# Shaping a minibinder against a Kribbella PKD domain-containing protein

The target is a PKD domain-containing protein from an unclassified Kribbella, and the sequence here may be just one domain of it. Its binding site consists of a strand near the C-terminus and a neighbouring patch of loops and strands.

Target sequence: MVLFPALAVKVQPRGRTLVNLDTIVYTDESKVSTSTVTLLGFPVVVEATPVSYSWNFGDGTPALTTSTPGKPYPAKEITHKYIKRGAVRLTLTTSYAARFNVADTGWQYVDGTVPVTGPATPLQVREAVPVLVDPPG

The starting minibinder, 85 residues long: KFLYLYLKIDDDDEYFRFYAENDDDDDYFFLFLRFDDDDDDFYNFQPPEYVYFALKSLYASGKISSFSYSPADDGDGVFFNFRLA

The predicted pose of the binder on its target:
């Protein structure tokens, strides 16, 4: 039972990107999560609603905060350009608004949000050089 | 006349290669990339992004003087155009 899901970063292109290429990030498991746990013999329904996303690109740049979970190609909704070759590890911190209901006595809302950092996604940043070449004669 | 547009990855043998044609205008080239509806071999990243990246880089380095792209009317691909500097 997971009350506040830890979401992974999905990356396009997968596993390998290029310096200065628009690298797409998104997560495809973000949704309202409802769970029931037992506390002192009472059922407690917990509802977690994702409200913001903080993307750590693993390259030392400041995290980017968005209100949407991103979209895969062709939407290019959330992108990042890497400037330096190397291995990076991307993480997503999802912030949840929460409310709970103890034994059907009514909903109580949590002040603030619950931030949850997901597993790292590895990515290799490589360099590419475009070249125009006449075909062999 | 034809040109190959290579996107060479570091010093490795890896590359992407695209084929561009010209019409009656010696400096004007075009290519068309068709989407493959039933093919998932691009791992959620389509070839048009690589061509766009390559043309944008060639433009920034002064190798081409202009480029543009447009989706096909049927939604089955993307046309790219560029002009040599």
């Amino acid at each position: 039972m997971v009350l506040f899901p830890a979401l992974a970063v999905k990356v396009q292109p997968r596993g390998r990107t290029l310096v200065n290429l628009d690298t797409i990030v998104y997560t495809d498991e973000s949704k309202v999560s409802t769970s029931t746990v037992t506390l002192l013999g009472f059922p407690v329904v917990v509802e977690a609603t994702p409200v913001s996303y903080s993307w750590n690109f693993g390259d030392g740049t400041p995290a980017l905060t968005t209100s949407t979970p991103g979209k895969p190609y062709p939407a290019k909704e959330i992108t990042h350009k890497y400037i330096k070759r190397g291995a990076v590890r991307l993480t997503l911190t999802t912030s949840y608004a929460a409310r709970f209901n103890v034994a059907d006595t009514g909903w109580q809302y949590v002040d603030g949000t619950v931030p949850v950092t997901g597993p790292a996604t590895p990515l290799q940043v490589r360099e590419a050089v475009p070249v125009l070449v006449d075909p062999p004669g | 006349k034809f040109l190959y547009l290579y996107l060479k990855i570091d010093d490795d043998d890896e590359y992407f290669r695209f084929y561009a044609e010209n019409d009656d205008d010696d400096d004007y080239f075009f290519l068309f990339l068709r989407f493959d509806d039933d093919d998932d071999d691009f791992y959620n990243f389509q070839p048009p992004e690589y061509v766009y990246f390559a043309l944008k880089s060639l433009y920034a380095s002064g190798k081409i003087s202009s480029f543009s792209y447009s989706p096909a009317d049927d939604g089955d691909g993307v046309f790219f155009n560029f002009r040599l500097a």

The binder's first strand pairs with the target's backbone from Glu127 to Val133, while its helix lies against the target's Leu18, Leu21, Tyr73 and Pro130. All structures and binding effects here are computed, not measured. Each trial makes one or more swaps in the best design so far, and only improvements carry forward.

## The helix and its surroundings

Is D27G a gain, a loss or a wash? A predicted gain, so it stays. Neither aspartate nor glycine at this binder loop position holds a lasting contact with the target, so the contacts don't explain the result. Glycine's flexibility may simply suit the loop.

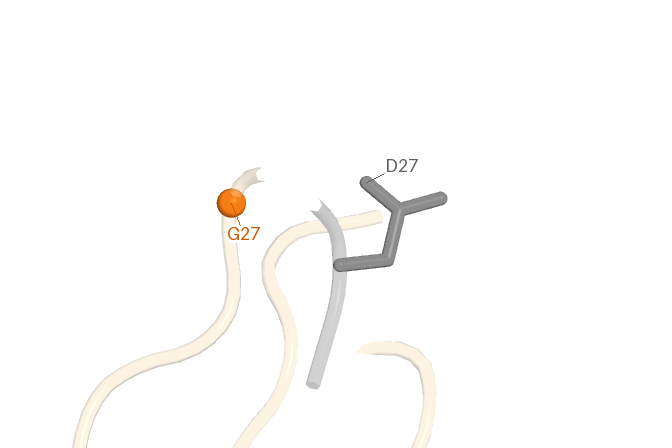
The D27G swap, with the old side chain gray and the new one orange; target residues, blue in other close-ups, are too distant to appear. Here and below, any dashes link polar atoms that lie close in one sampled model; some don't hold up in repeat predictions, and the text doesn't count them.

What do Q46N and E49K together do to predicted binding? Decline, and steeply. On the binder's helix, Gln46 hydrogen-bonds to the backbone of the target's Gln12, while Glu49 rests against the target's Tyr73 and forms a salt bridge with its Lys76. The variant cannot be placed reliably on the target. Putting a lysine opposite Lys76 is a plausible cause, but shortening Gln46 could also matter.

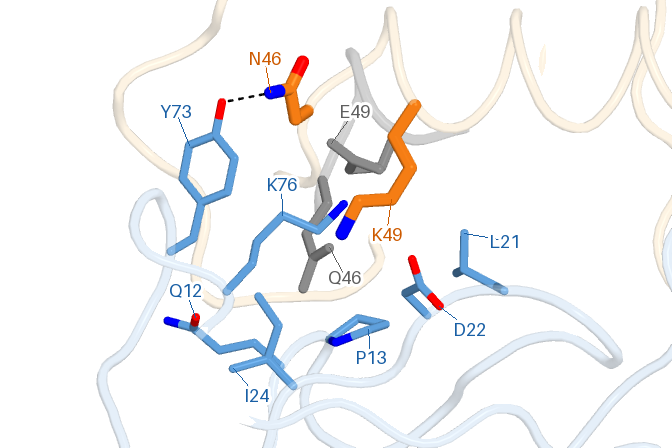
Q46N and E49K, near the target's Gln12, Asp22, Tyr73 and Lys76.

What happens if we go with Y50E? Predicted binding gets much weaker. The helix's Tyr50 lies against the target's Leu18 and Leu21, and with glutamate there, no convincing complex emerges. Those leucines probably favor a broad ring over a charge that is costly to take out of water.

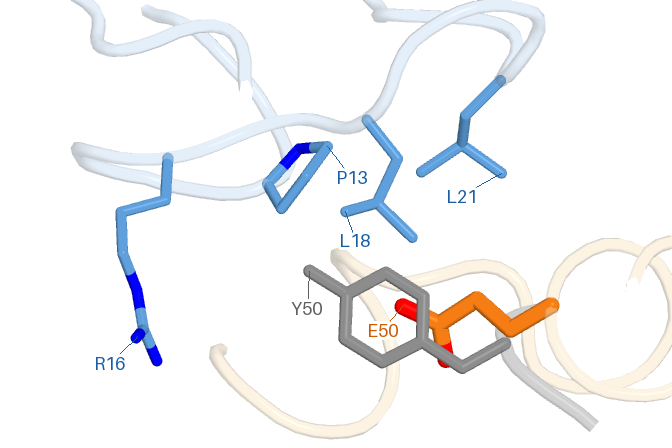
Y50E, with the target's Pro13, Arg16, Leu18 and Leu21.

## Along the paired strands

Should F82Y count as a downgrade from the best design so far? Yes, a large one in the predictions. Phe82, on the binder's fifth strand, touches the target's Leu132. Tyrosine adds only a hydroxyl, yet the binder's placement becomes uncertain, suggesting that this nonpolar spot lacks either room or a partner for the extra group.

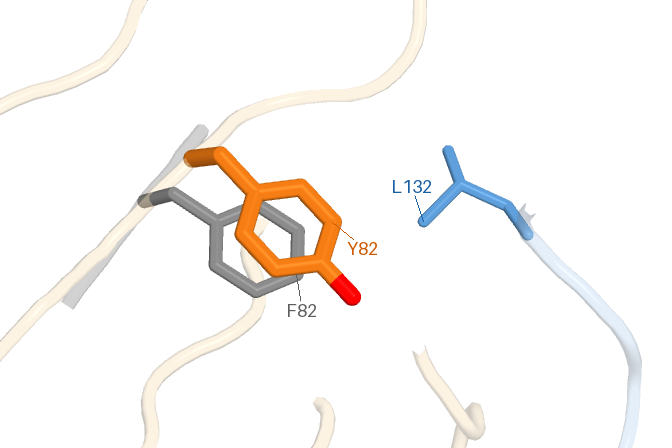
F82Y beside the target's Leu132.

A quick check on L7S with E14Q: gain, loss or wash? A heavy predicted loss. Leu7, on the binder's first strand, sits against the target's Ala128 and Pro130, and Glu14, in the following loop, forms a salt bridge with the target's Arg16. The variant has no dependable bound arrangement. It gives up nonpolar bulk and a charge at once, so either could be responsible.

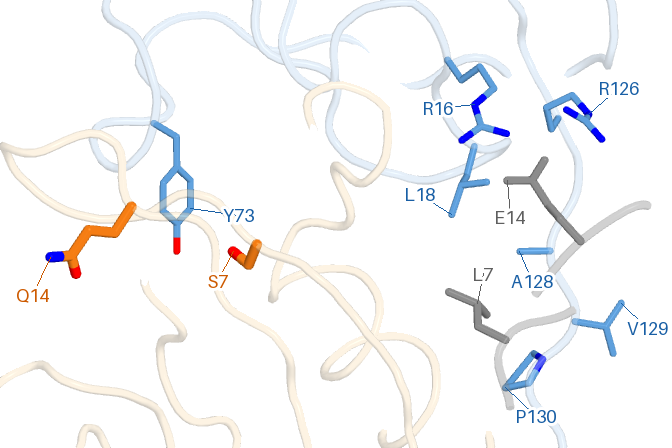
L7S and E14Q laid onto the earlier design's pose, near the target's Arg16, Arg126, Ala128 and Pro130.

How much difference does K8R make to predicted binding? Essentially none, so Lys8 stays. This binder strand position hydrogen-bonds to the target's Val129 through its backbone, which arginine does equally well. The binder's Tyr4 also picks up contact with the target's Val133, without evident benefit.

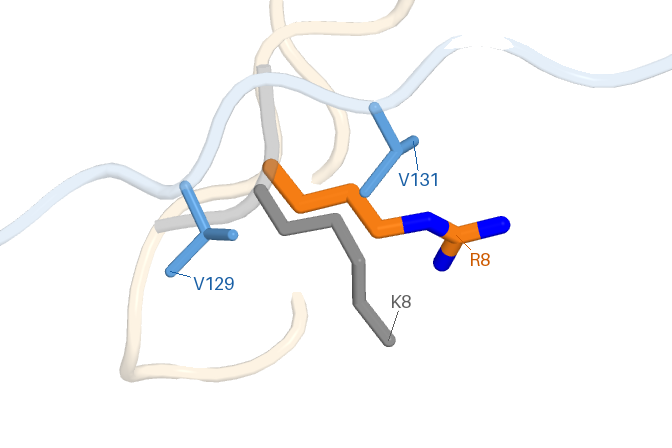
K8R, with the target's Val129 and Val131.

## The near end of the helix

What happens to binding with N44F? It is predicted to weaken. Asn44, on the binder's helix, has no persistent target partner, yet phenylalanine leaves the complex without a reliable structure. No lost Asn44 contact accounts for this, though the rigid ring may be hard to accommodate.

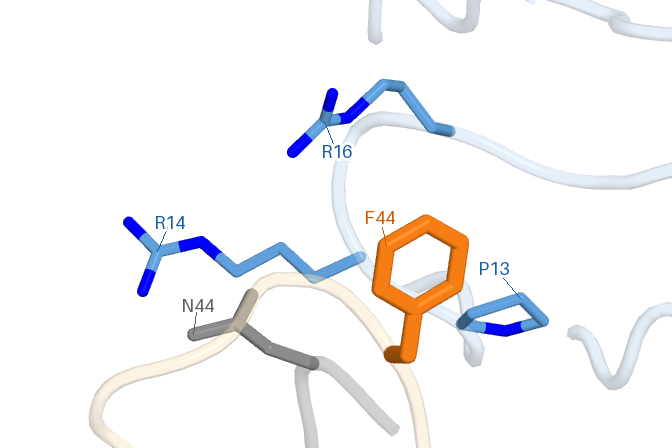
N44F, near the target's Pro13, Arg14 and Arg16.

Is Y43M a step down? No, it is predicted to be a sideways move, and it is not kept. The helix's Tyr43 makes no consistent contact, whereas methionine reaches the target's Tyr73. An added contact does not necessarily make a better design.

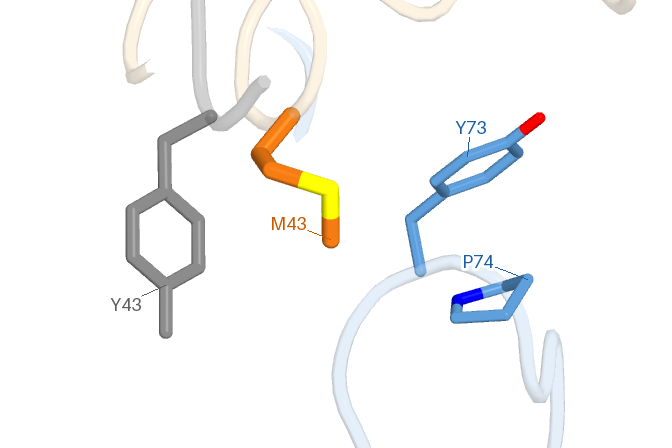
Y43M, with the old binder laid onto the new pose beside the target's Tyr73 and Pro74.

## The first strand, its loop and the adjoining helix

Does D10L bring a gain, a loss or neither? A predicted gain, and it joins D27G in the best design so far. Asp10, just past the binder's first strand, forms a salt bridge with the target's Arg85 and touches its Arg126. Leucine gives those up, keeps the backbone-to-backbone hydrogen bond with the target's Glu127, and settles against both Glu127 and Val129. The new packing, perhaps helped by removing a negative charge near Glu127, seems to outweigh the lost bridge.

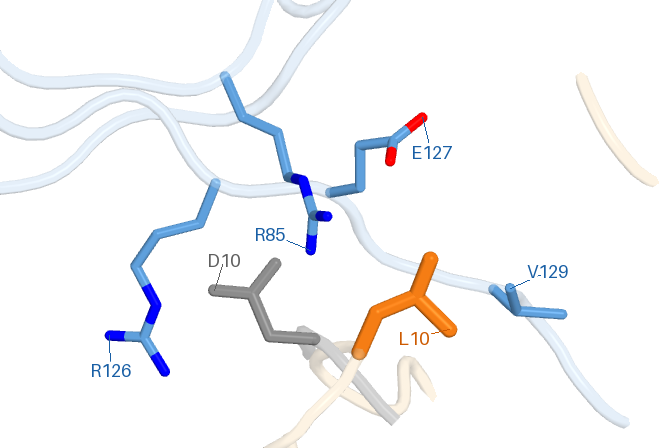
D10L among the target's Arg85, Arg126, Glu127 and Val129.

Which word describes predicted binding after Y4Q and L58Q? Decline, by a wide margin. The binder's Tyr4 pairs its backbone with the target's Val133 and leans on the target's Pro135. Leu58, on the binder's helix, covers the target's Pro130 and Leu132. With both turned to glutamine, no trustworthy pose is found. Lost nonpolar packing is the likely reason, though the two effects cannot be separated.

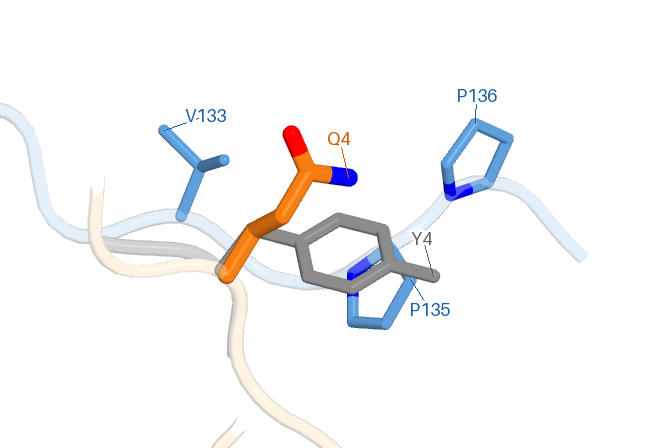
Y4Q, with the target's Val133, Pro135 and Pro136.

What if we go with Y6D? Predicted binding improves, and the swap is kept. On the binder's strand, Tyr6 makes a backbone hydrogen bond with the target's Val131 and touches its Val133. Aspartate preserves the bond and drops the Val133 contact, which the binder's Tyr4 takes up. The ring at position 6 thus looks dispensable, although the contacts don't show why aspartate does better.

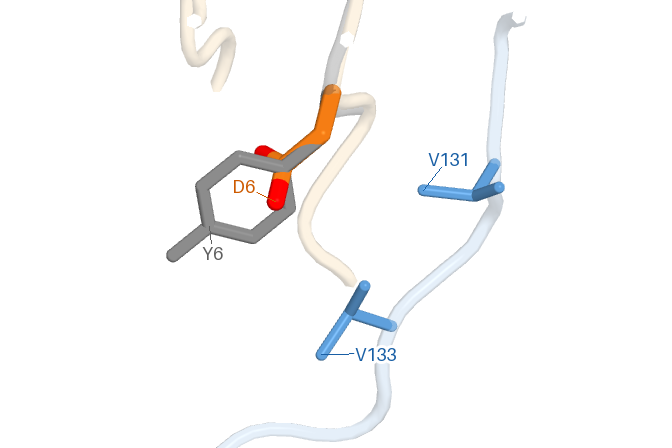
Y6D opposite the target's Val131 and Val133.

Is L10Y with Q46K a downgrade? Yes, by the predictions. In the binder's loop, tyrosine keeps leucine's backbone bond and packing with the target's Glu127 and also reaches its Arg85. On the helix, lysine retains Gln46's contact with the target's Tyr73 but loses the one with Gln12. The binder's Glu49 is also no longer close to the like-charged target Asp22, but that apparent relief does not rescue the pair. Neither swap can be blamed alone.

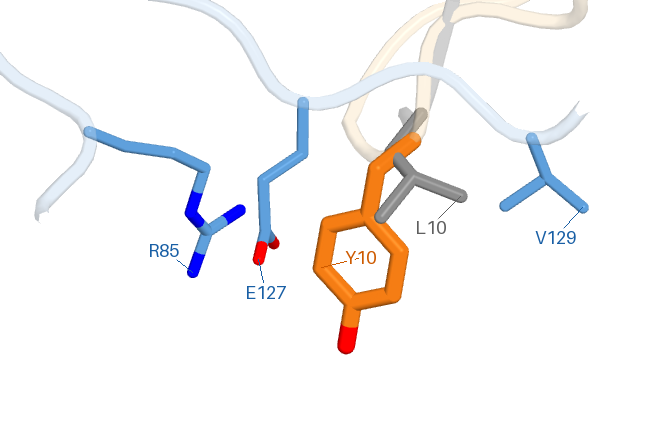
L10Y, with the target's Arg85, Glu127 and Val129.

And I9G: gain, loss or wash? A predicted loss. Ile9, on the binder's strand, presses against the target's Arg126, while glycine only grazes the target's Glu127 and Ala128. A new contact between the binder's Ala54 and the target's Pro130 does not compensate. Glycine probably costs both packing and strand stability, since isoleucine favors an extended backbone.

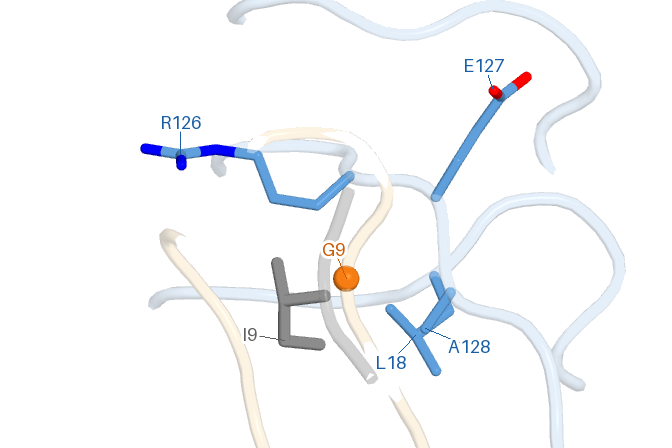
I9G, near the target's Leu18, Arg126, Glu127 and Ala128.

## Around the rim of the interface

What is the predicted effect of E49Q? Decline. Glutamine on the binder's helix stays against the target's Tyr73 and replaces a like-charge encounter with the target's Asp22 with a hydrogen bond to that residue's backbone. However, it loses the salt bridge to the target's Lys76, apparently without gaining enough in return.

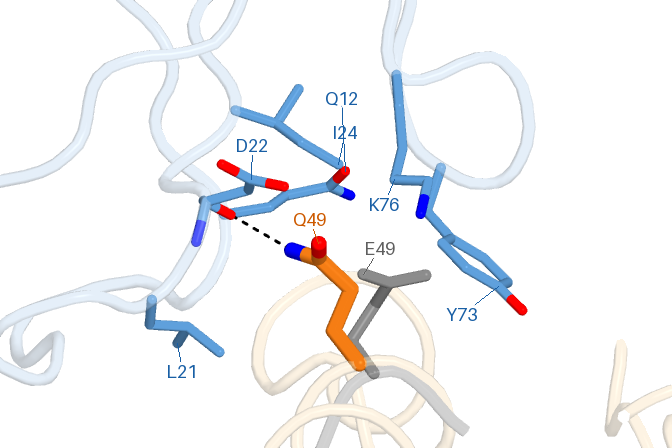
E49Q, with the target's Asp22, Tyr73 and Lys76.

What does L10H do to binding? It weakens it, in the computed comparison. Like leucine, histidine in this binder loop touches the target's Glu127 and bonds to its backbone, and it adds a hydrogen bond to the target's Arg85. Aspartate, tyrosine and histidine all reach Arg85, yet designs carrying them trail their leucine counterparts. This suggests that an aliphatic side chain suits the spot better.

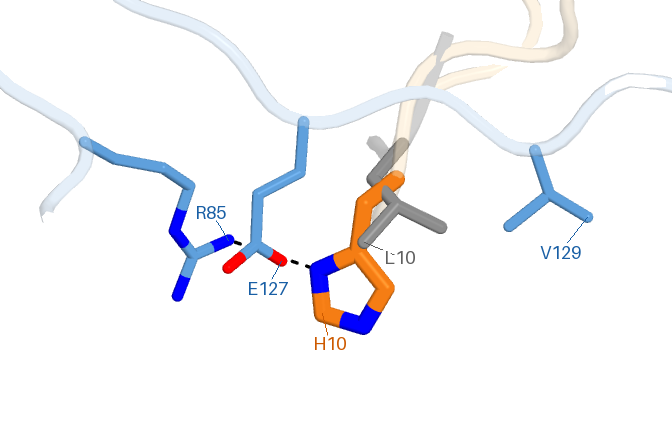
L10H beside the target's Arg85, Glu127 and Val129.

Should Y43E with E49M be considered a downgrade? No, it is a predicted upgrade, and both helix swaps carry forward. Tyr43 only brushes the target's Gln12, and Glu43 has no regular partner. Met49 gives up the bridge to the target's Lys76, but it avoids the repulsion from Asp22 and nestles among the target's Gln12, Pro13, Ile24 and Tyr73. Meanwhile, the binder's Gln46 loses touch with Gln12 and Tyr73. Methionine's broader packing may repay the lost bridge as glutamine could not, though Y43E may also contribute.

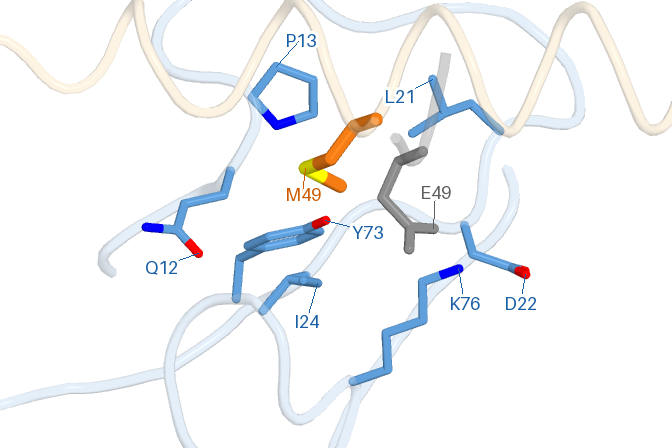
E49M among the target's Gln12, Pro13, Ile24, Tyr73 and Lys76.

Is K8Y a gain, a loss or a wash? A predicted wash, so lysine remains. Tyrosine keeps the binder strand's backbone bond to the target's Val129 and adds contact with its Val131. Elsewhere, the binder's Tyr50 bonds to the backbone of the target's Arg16, and the binder's Ala54 meets the target's Pro130. With lysine, arginine and tyrosine faring alike, position 8 seems to work mainly through its backbone.

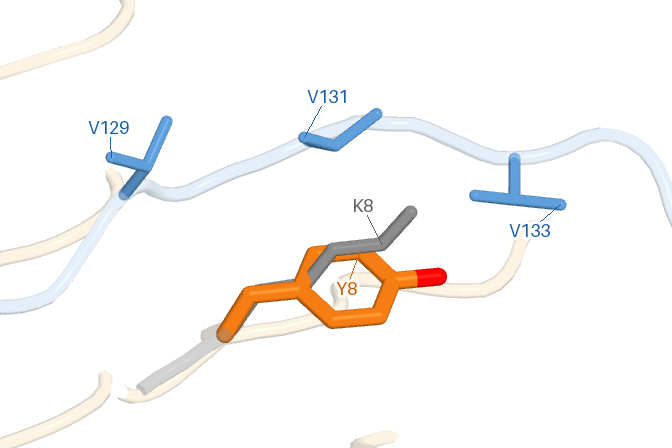
K8Y, with the target's Val129, Val131 and Val133.

What effect does N44L have on predicted binding? None to speak of, and it is not kept. Where the helix's Asn44 has no stable contact, the leucine variant makes a backbone-to-backbone hydrogen bond with the target's Arg14. Leucine is tolerated where phenylalanine is not, perhaps because it is smaller and more flexible.

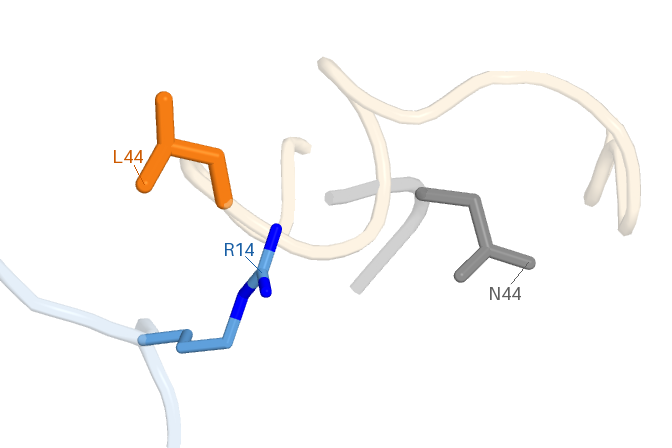
N44L, with the old binder laid onto the new pose beside the target's Arg14.

## The whole interface

The best design overall carries Y6D, D10L, D27G, Y43E and E49M. It is predicted to bind far better than the starting design, and its interface is modelled with confidence.

Its sequence: KFLYLDLKILDDDEYFRFYAENDDDDGYFFLFLRFDDDDDDFENFQPPMYVYFALKSLYASGKISSFSYSPADDGDGVFFNFRLA

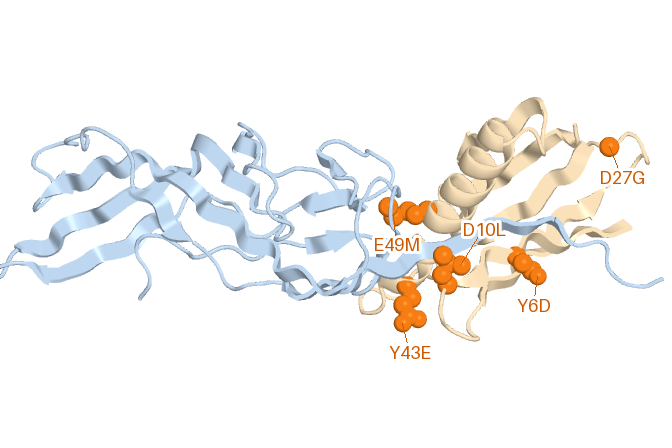
The final complex, with the target pale blue, the binder pale orange and side chains that differ from the start shown as orange spheres.

The predictions favor a binder strand paired with the target's Glu127 to Val133 through the backbones of binder positions 4, 6, 8 and 10. Side chains have some freedom at 6 and 8, while leucine is the best of those tried at 10, and isoleucine beats glycine at 9. Nearby, the binder's acidic Asp11, Asp12 and Glu14 meet the target's arginines.

They also favor nonpolar cover for the target's Ala128, Pro130 and Leu132, supplied by the binder's Leu3, Leu5, Leu7, Leu58 and Phe82. The binder's aromatic Tyr50 and Phe53 do the same for the target's Leu18 and Leu21. Several of these roles rest on modelled contacts or paired swaps alone. Binder position 49 seems to need either a salt bridge or broad packing, and fares best as methionine, tested together with Glu43. Away from the interface, glycine is preferred to aspartate at 27.

The clearest things to avoid in the binder are a negative charge at 50 and a hydroxyl on the ring at 82. The predictions also disfavor phenylalanine at 44, glutamine at 49, and the paired swaps that put lysine at 49 or polar side chains in place of Leu7 and Leu58.